Substitutions in a minibinder against the outer membrane spanin subunit

The target was the outer membrane spanin subunit, modelled with this sequence: MKKLTLLISVLVLTACTQEVSTCPPPSNDLLTPSGELWTTDGDPEKAATVIPHNGEVLMADRDRVSRWQNWWEGCKTL

The binder started as: ELSIDEIEALITKTLPKLIKKVSPETARKLRAAREQWIARAKEYAERNGDSDEAVDLLRVFLEELKKLL

All structures and outcomes were computed rather than measured, with each effect judged by comparing predicted interfaces.

Trial 1 put valine in place of Leu30, in the binder's second helix, and the variant ranked lower than the starting design. Leucine had rested against the target's Ala47 and Ala48, whereas the valine variant could not be placed reliably on the target. The shorter side chain may have fallen short of those small alanines. Leucine stayed.

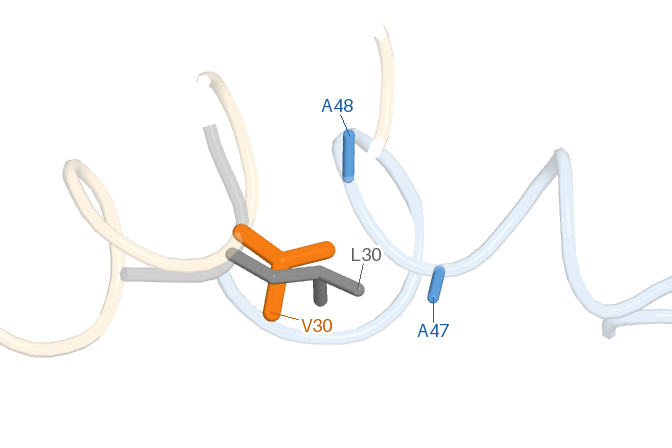
Valine (orange) in place of the binder's Leu30 (gray), with the target's Ala47 and Ala48 in blue. Dashes in these pictures mark polar contacts in a single prediction; only those that persist from model to model count as bonds in the text.

In trial 2, glutamine in place of Glu64, in the third helix, was predicted to improve binding. Glutamate had lain against the target's Ile51; glutamine kept that contact and added a hydrogen bond to the target's Asn54. A neutral amide can both donate and accept hydrogen bonds, and was probably easier to bury beside isoleucine than a charge. This variant became the working design.

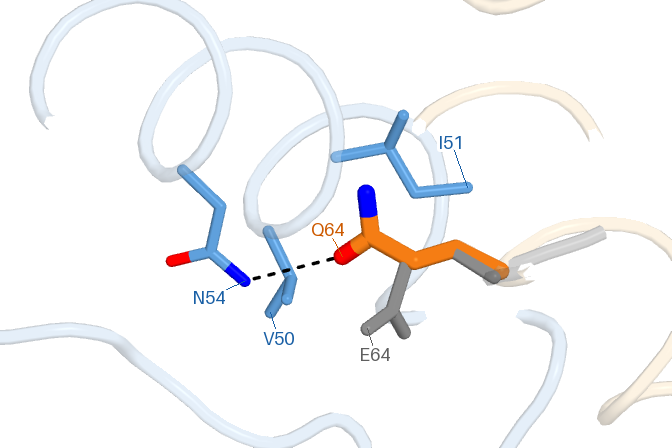
Glutamine in place of Glu64, with the target's Val50, Ile51 and Asn54.

Trial 3 combined phenylalanine in place of Leu18, lysine in place of Glu53, serine in place of Asp56 and glutamate in place of Leu65. It came out far behind in the prediction, with no dependable placement, and was dropped. In the first helix, Leu18 had only grazed the target. In the third, both acids had formed salt bridges with the target's Arg62, and Leu65 had touched the target's Ile51. Lysine facing arginine, or a charge facing isoleucine, could have been costly, but the effects were not separated.

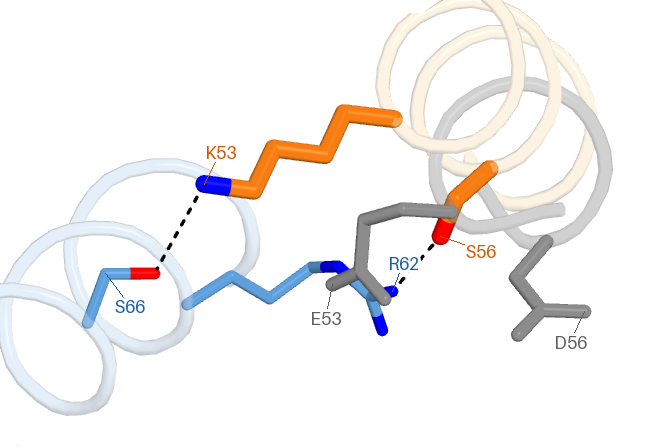
Lysine in place of Glu53 and serine in place of Asp56, with the target's Arg62 and Ser66.

Trial 4 used glutamate in place of both Lys29 and Leu57, aspartate in place of Glu53 and phenylalanine in place of Leu65. This was a much poorer predicted binder and was set aside. Lys29, Leu57 and Leu65 had met the target's Ala48, Met59 and Ile51, respectively, and Glu53 had paired with its Arg62. A charge beside methionine or a shortened acid might have contributed, but the new complex was too uncertain to tell.

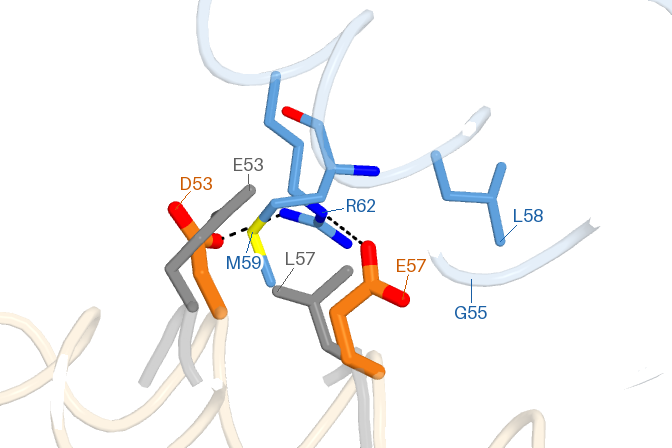
Glutamate in place of Leu57 and aspartate in place of Glu53, with the target's Gly55, Leu58, Met59 and Arg62.

With tryptophan in place of Leu30, trial 5 ranked far lower than the working design. Leucine's fit against the target's Ala47 and Ala48 gave way to a complex with no trustworthy arrangement. The rigid double ring probably did not suit the space there, and leucine was retained.

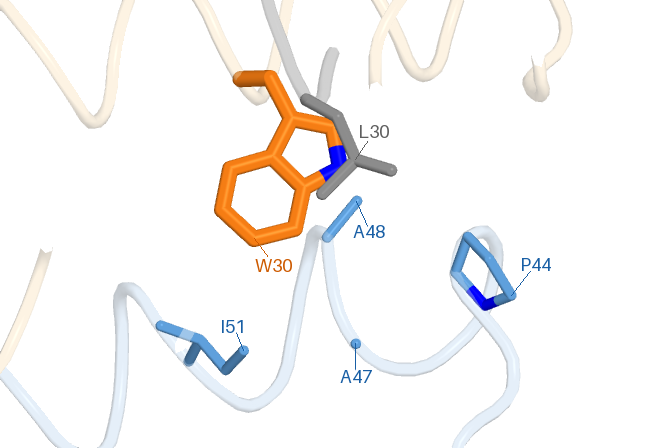
Tryptophan in place of Leu30, with the target's Pro44, Ala47, Ala48 and Ile51.

Trial 6 tested tryptophan in place of Lys21, at the end of the first helix, a substitution that was expected to hurt. Both side chains merely brushed the target's Pro44 and Glu45. The ring gained no real packing, and a positive charge near glutamate may have been worth keeping. Lysine stayed.

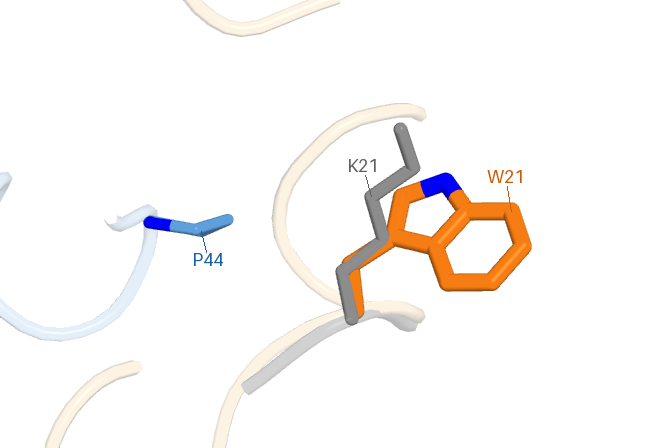
Tryptophan in place of Lys21, with the target's Pro44.

In trial 7, tyrosine in place of Leu30 was predicted to impair binding. Tyrosine kept leucine's contacts with the target's Ala47 and Ala48, and also lay against its Pro44 and hydrogen-bonded to that residue's backbone. Contacts appeared elsewhere too, including a hydrogen bond from the binder's Gln36 to the target's Glu56. However, Gln64, Leu65 and Leu68 in the third helix lost interactions with the target's Asn54, Ile51 and Thr40. Making room for the ring may have unseated that helix, and tyrosine was not kept.

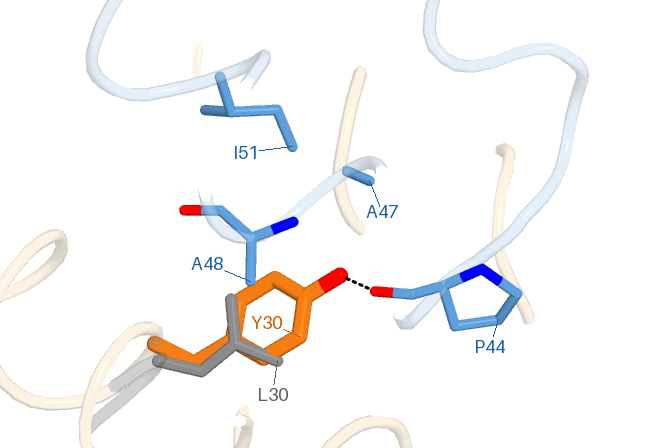
Tyrosine in place of Leu30, with the target's Pro44, Ala47, Ala48 and Ile51.

Trial 8 put arginine in place of Ser23, in the loop between the first two helices, and the ranking hardly moved. Serine had held the target's Glu45 through backbone and side-chain hydrogen bonds. Arginine kept the backbone bond, lay along the glutamate and formed a salt bridge with it. The binder's Asp56 meanwhile lost its bridge to the target's Arg62, perhaps offsetting the gain. The working design was unchanged.

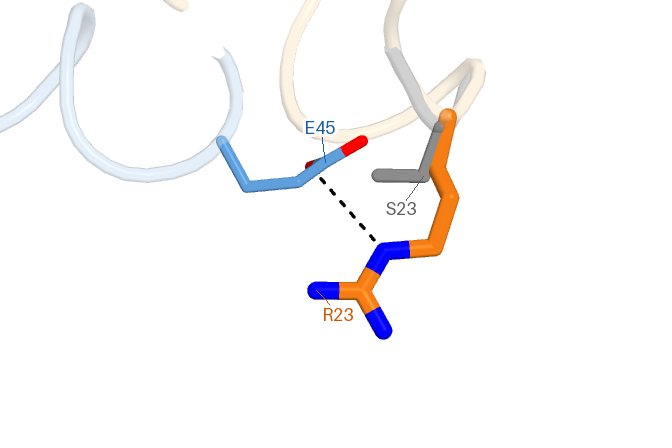
Arginine in place of Ser23, with the target's Glu45.

Leucine in place of Val22, in the same loop, made trial 9 a poorer predicted binder. Either residue sat against the target's Pro44 and Glu45. Farther away, the target's Arg62 gained contact with the binder's Tyr44 and lost its salt bridge with the binder's Asp56. These contacts did not clearly explain the decline, and valine stayed.

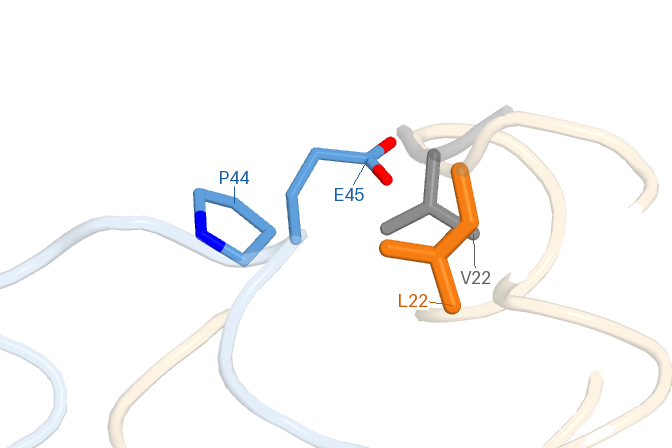
Leucine in place of Val22, with the target's Pro44 and Glu45.

Trial 10, with isoleucine in place of Ala33 in the second helix, came out about level in the prediction. Alanine had scarcely reached the target's Pro52, while isoleucine settled against both that proline and the target's Ala48. The extra nonpolar contact may have been cancelled by the binder's Glu53 letting go of the target's Arg62. Alanine was retained.

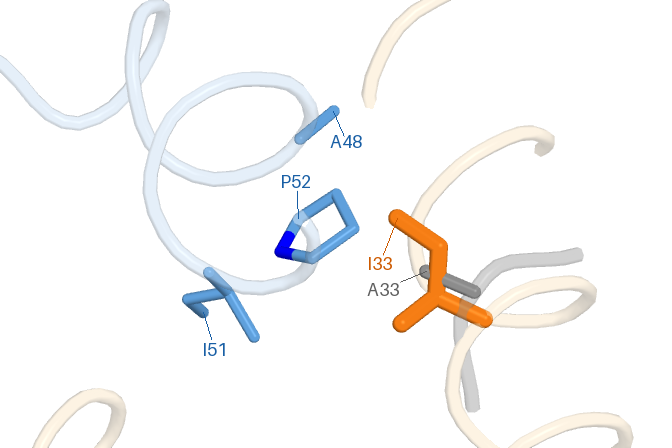
Isoleucine in place of Ala33, with the target's Ala48, Ile51 and Pro52.

In trial 11, phenylalanine in place of Val60, in the third helix, was expected neither to help nor to hurt. Valine had touched the target's Leu58, and the ring spread onto its Asn54 and Gly55 as well. In what looked like an even trade, the binder's Gln64 lost its hydrogen bond and Leu65 its packing against the target's Ile51. The substitution was not adopted.

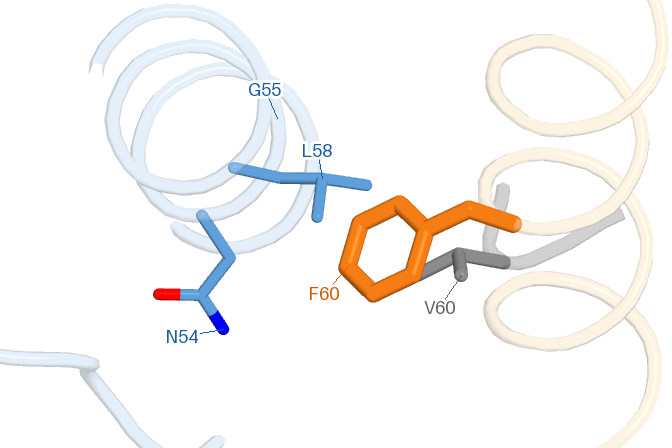
Phenylalanine in place of Val60, with the target's Asn54, Gly55 and Leu58.

Trial 12 introduced leucine in place of Glu53, early in the third helix, and ranked about the same. Leucine still lay against the target's Arg62 but could not form glutamate's salt bridge. That charge pair therefore seemed dispensable, at least with the binder's Asp56 nearby. Glutamate stayed.

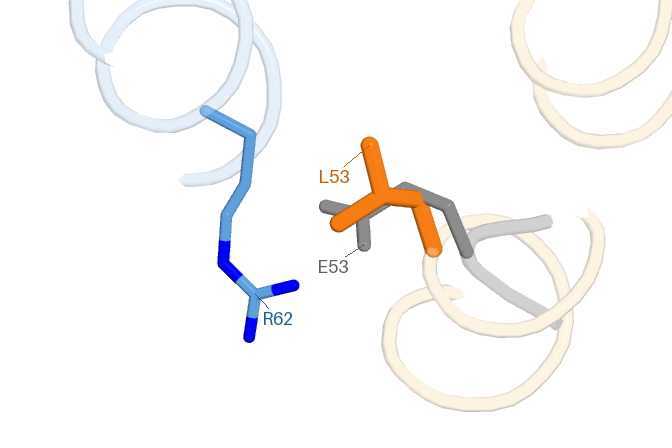
Leucine in place of Glu53, with the target's Arg62.

Phenylalanine in place of Leu30, in trial 13, was predicted to impair binding severely. No reliable arrangement replaced leucine's packing against the target's Ala47 and Ala48. With valine and all three aromatic replacements behind, this site appeared to favor leucine's intermediate size and shape, and leucine remained.

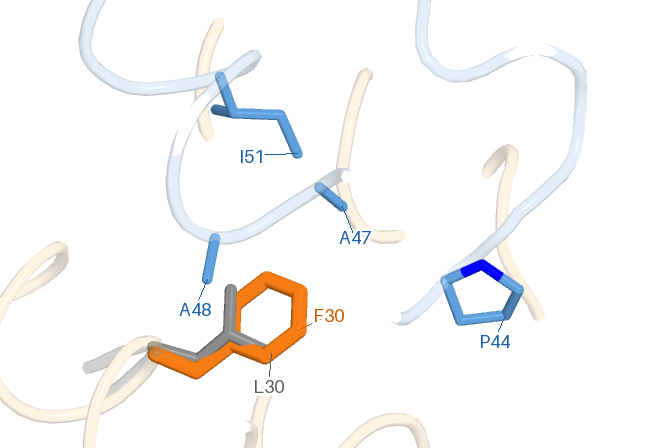
Phenylalanine in place of Leu30, with the target's Pro44, Ala47, Ala48 and Ile51.

Trial 14 put tryptophan in place of Leu65, in the third helix, and came out behind in the prediction. Leucine had leaned on the target's Ile51, which tryptophan only skimmed despite its size. The ring may have been too bulky to sit where leucine did, and it was discarded.

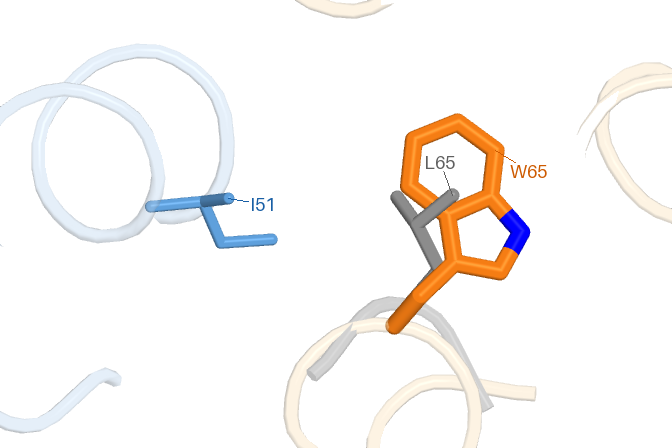
Tryptophan in place of Leu65, with the target's Ile51.

Trial 15 brought together leucine in place of Trp37, tryptophan in place of both Asp56 and Gln64, and histidine in place of Leu68. It ranked far lower, could not be positioned with confidence and was dropped. Trp37 had covered the target's Gly55, Glu56 and Met59, and Leu68 its Thr40, Gly42, Pro44 and Ala47. The binder's Asp56 and Gln64 had supplied a salt bridge and a hydrogen bond. With broad packing and polar links altered together, no single substitution could be blamed.

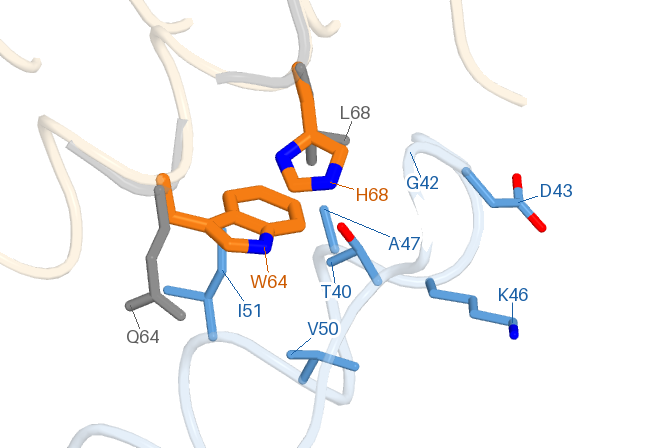
Tryptophan in place of Gln64 and histidine in place of Leu68, laid onto the working design's pose, with target residues including Thr40, Gly42, Ala47 and Ile51.

In trial 16, serine in place of Thr26, near the start of the second helix, gave a better predicted binder. Serine preserved the hydrogen bond to the target's Glu45 while giving up threonine's packing against it. The binder's Trp37 gained a hydrogen bond to the backbone of the target's Ile51, and its Leu18 and Tyr44 reached the target's Pro44 and Arg62. The binder lost its Asp56 salt bridge and its Leu65 packing. Removing a methyl group may have let the helices settle more favorably overall. Serine joined the working design.

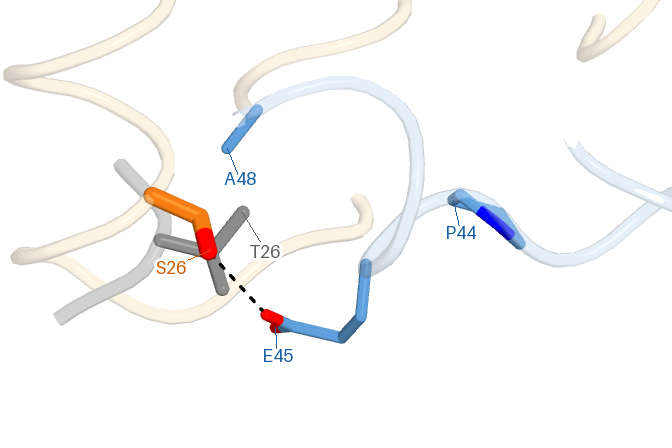
Serine in place of Thr26, with the target's Pro44, Glu45 and Ala48.

Trial 17 used valine in place of Leu68, near the end of the third helix, and ranked higher. Leucine had been touching the target's Thr40, Gly42 and Pro44; valine kept these and added its Asp43. The compact side chain probably fitted this target loop more closely, although the binder's Trp37 lost its hydrogen bond and Leu57 a contact with the target's Arg62. Valine was carried forward.

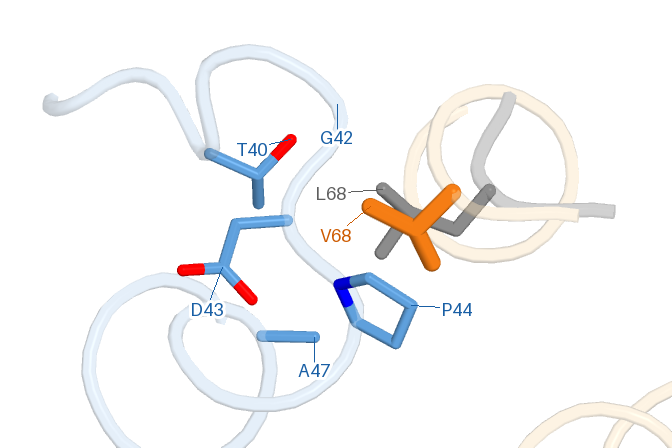
Valine in place of Leu68, with the target's Thr40, Gly42, Asp43, Pro44 and Ala47.

Phenylalanine in place of Leu65, tested alone in trial 18, was expected to hurt greatly. By then leucine only grazed the target's Ile51, and phenylalanine made fuller contact. The binder's Arg47 and Leu57 also gained interactions, but Trp37 came away from the target's Ile51 and Leu58, and the binder's Arg40 lost a salt bridge with the target's Asp63. The ring may have won its contact at the expense of more valuable tryptophan packing. Leucine stayed.

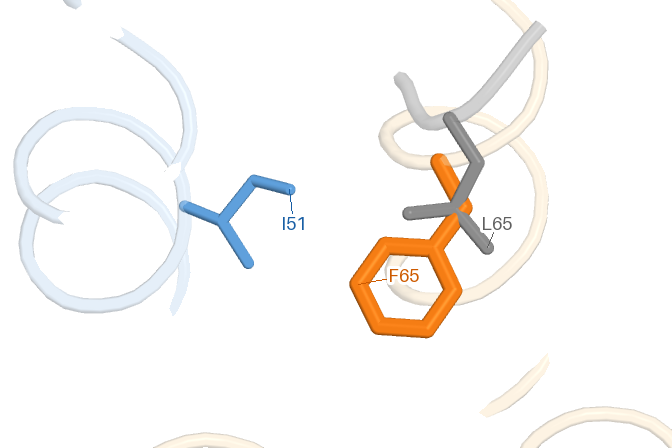
Phenylalanine in place of Leu65, with the target's Ile51.

Trial 19 combined arginine in place of both Ser23 and Gln36 with phenylalanine in place of both Arg40 and Leu57. It came out ahead in the prediction, and all four were kept. Arg23 again exchanged serine's side-chain hydrogen bond for a salt bridge with the target's Glu45. In the second helix, Gln36 had hardly reached the target's Met59, whereas Arg36 lay against it and paired with the target's Glu56. Phe40 gave up the bridge to the target's Asp63 but covered its Met59 and Arg62, and Phe57 extended from the target's Leu58 onto those same two residues. The binder's Trp37 also regained its hydrogen bond. Matched charges and broader aromatic packing plausibly contributed, but only Arg23 had been tried alone, with little effect on an earlier design.

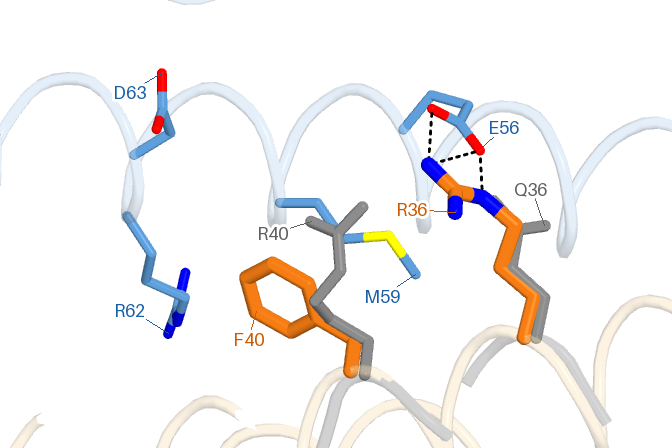
Phenylalanine in place of Arg40 and arginine in place of Gln36, with the target's Glu56, Met59, Arg62 and Asp63.

The best design overall came from trial 19 and carried Arg23, Ser26, Arg36, Phe40, Phe57, Gln64 and Val68. It ranked far higher than the starting design, and its interface was predicted with confidence.

Its sequence was: ELSIDEIEALITKTLPKLIKKVRPESARKLRAARERWIAFAKEYAERNGDSDEAVDFLRVFLEQLKKVL

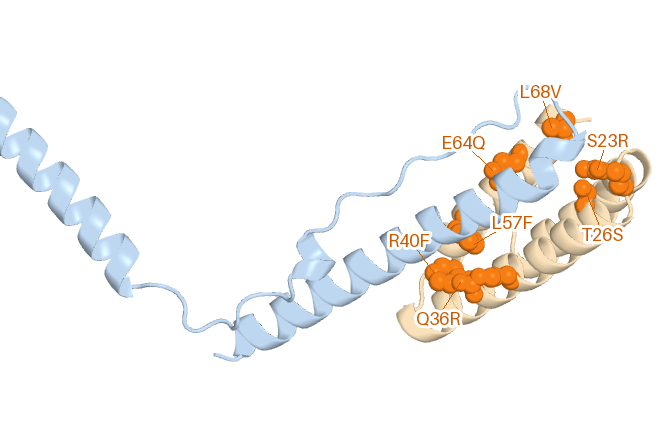
The whole final complex, with the target in pale blue, the binder in pale orange and the side chains that differ from the start as orange spheres.

The predictions favored a binder that covered the target's helical face from Pro44 to Arg62 with nonpolar side chains. At the centre, the binder's Trp37 spanned the target's Ile51 to Met59, while its Phe61 and Val60 met the target's Ile51 and Leu58. Toward one end, modest aliphatic residues were preferred: leucine at binder position 30 against the target's Ala47 and Ala48, and valines at 22 and 68 around the target's Pro44 and the loop before it. Toward the other, phenylalanines at 40 and 57 covered the target's Met59 and Arg62, though they were favored only as part of a combination.

For polar contacts, the predictions favored a small hydroxyl at binder position 26 for the target's Glu45 and a neutral amide at 64 for its Asn54. Arginines at 23 and 36, which arrived with the phenylalanines, matched the target's Glu45 and Glu56. The predictions went against aromatic rings at binder positions 30 and 65, valine at 30, leucine at 22, tryptophan at 21, and combinations that stripped away established packing and charge pairs together. Added local contact often brought no predicted benefit when it cost interactions elsewhere.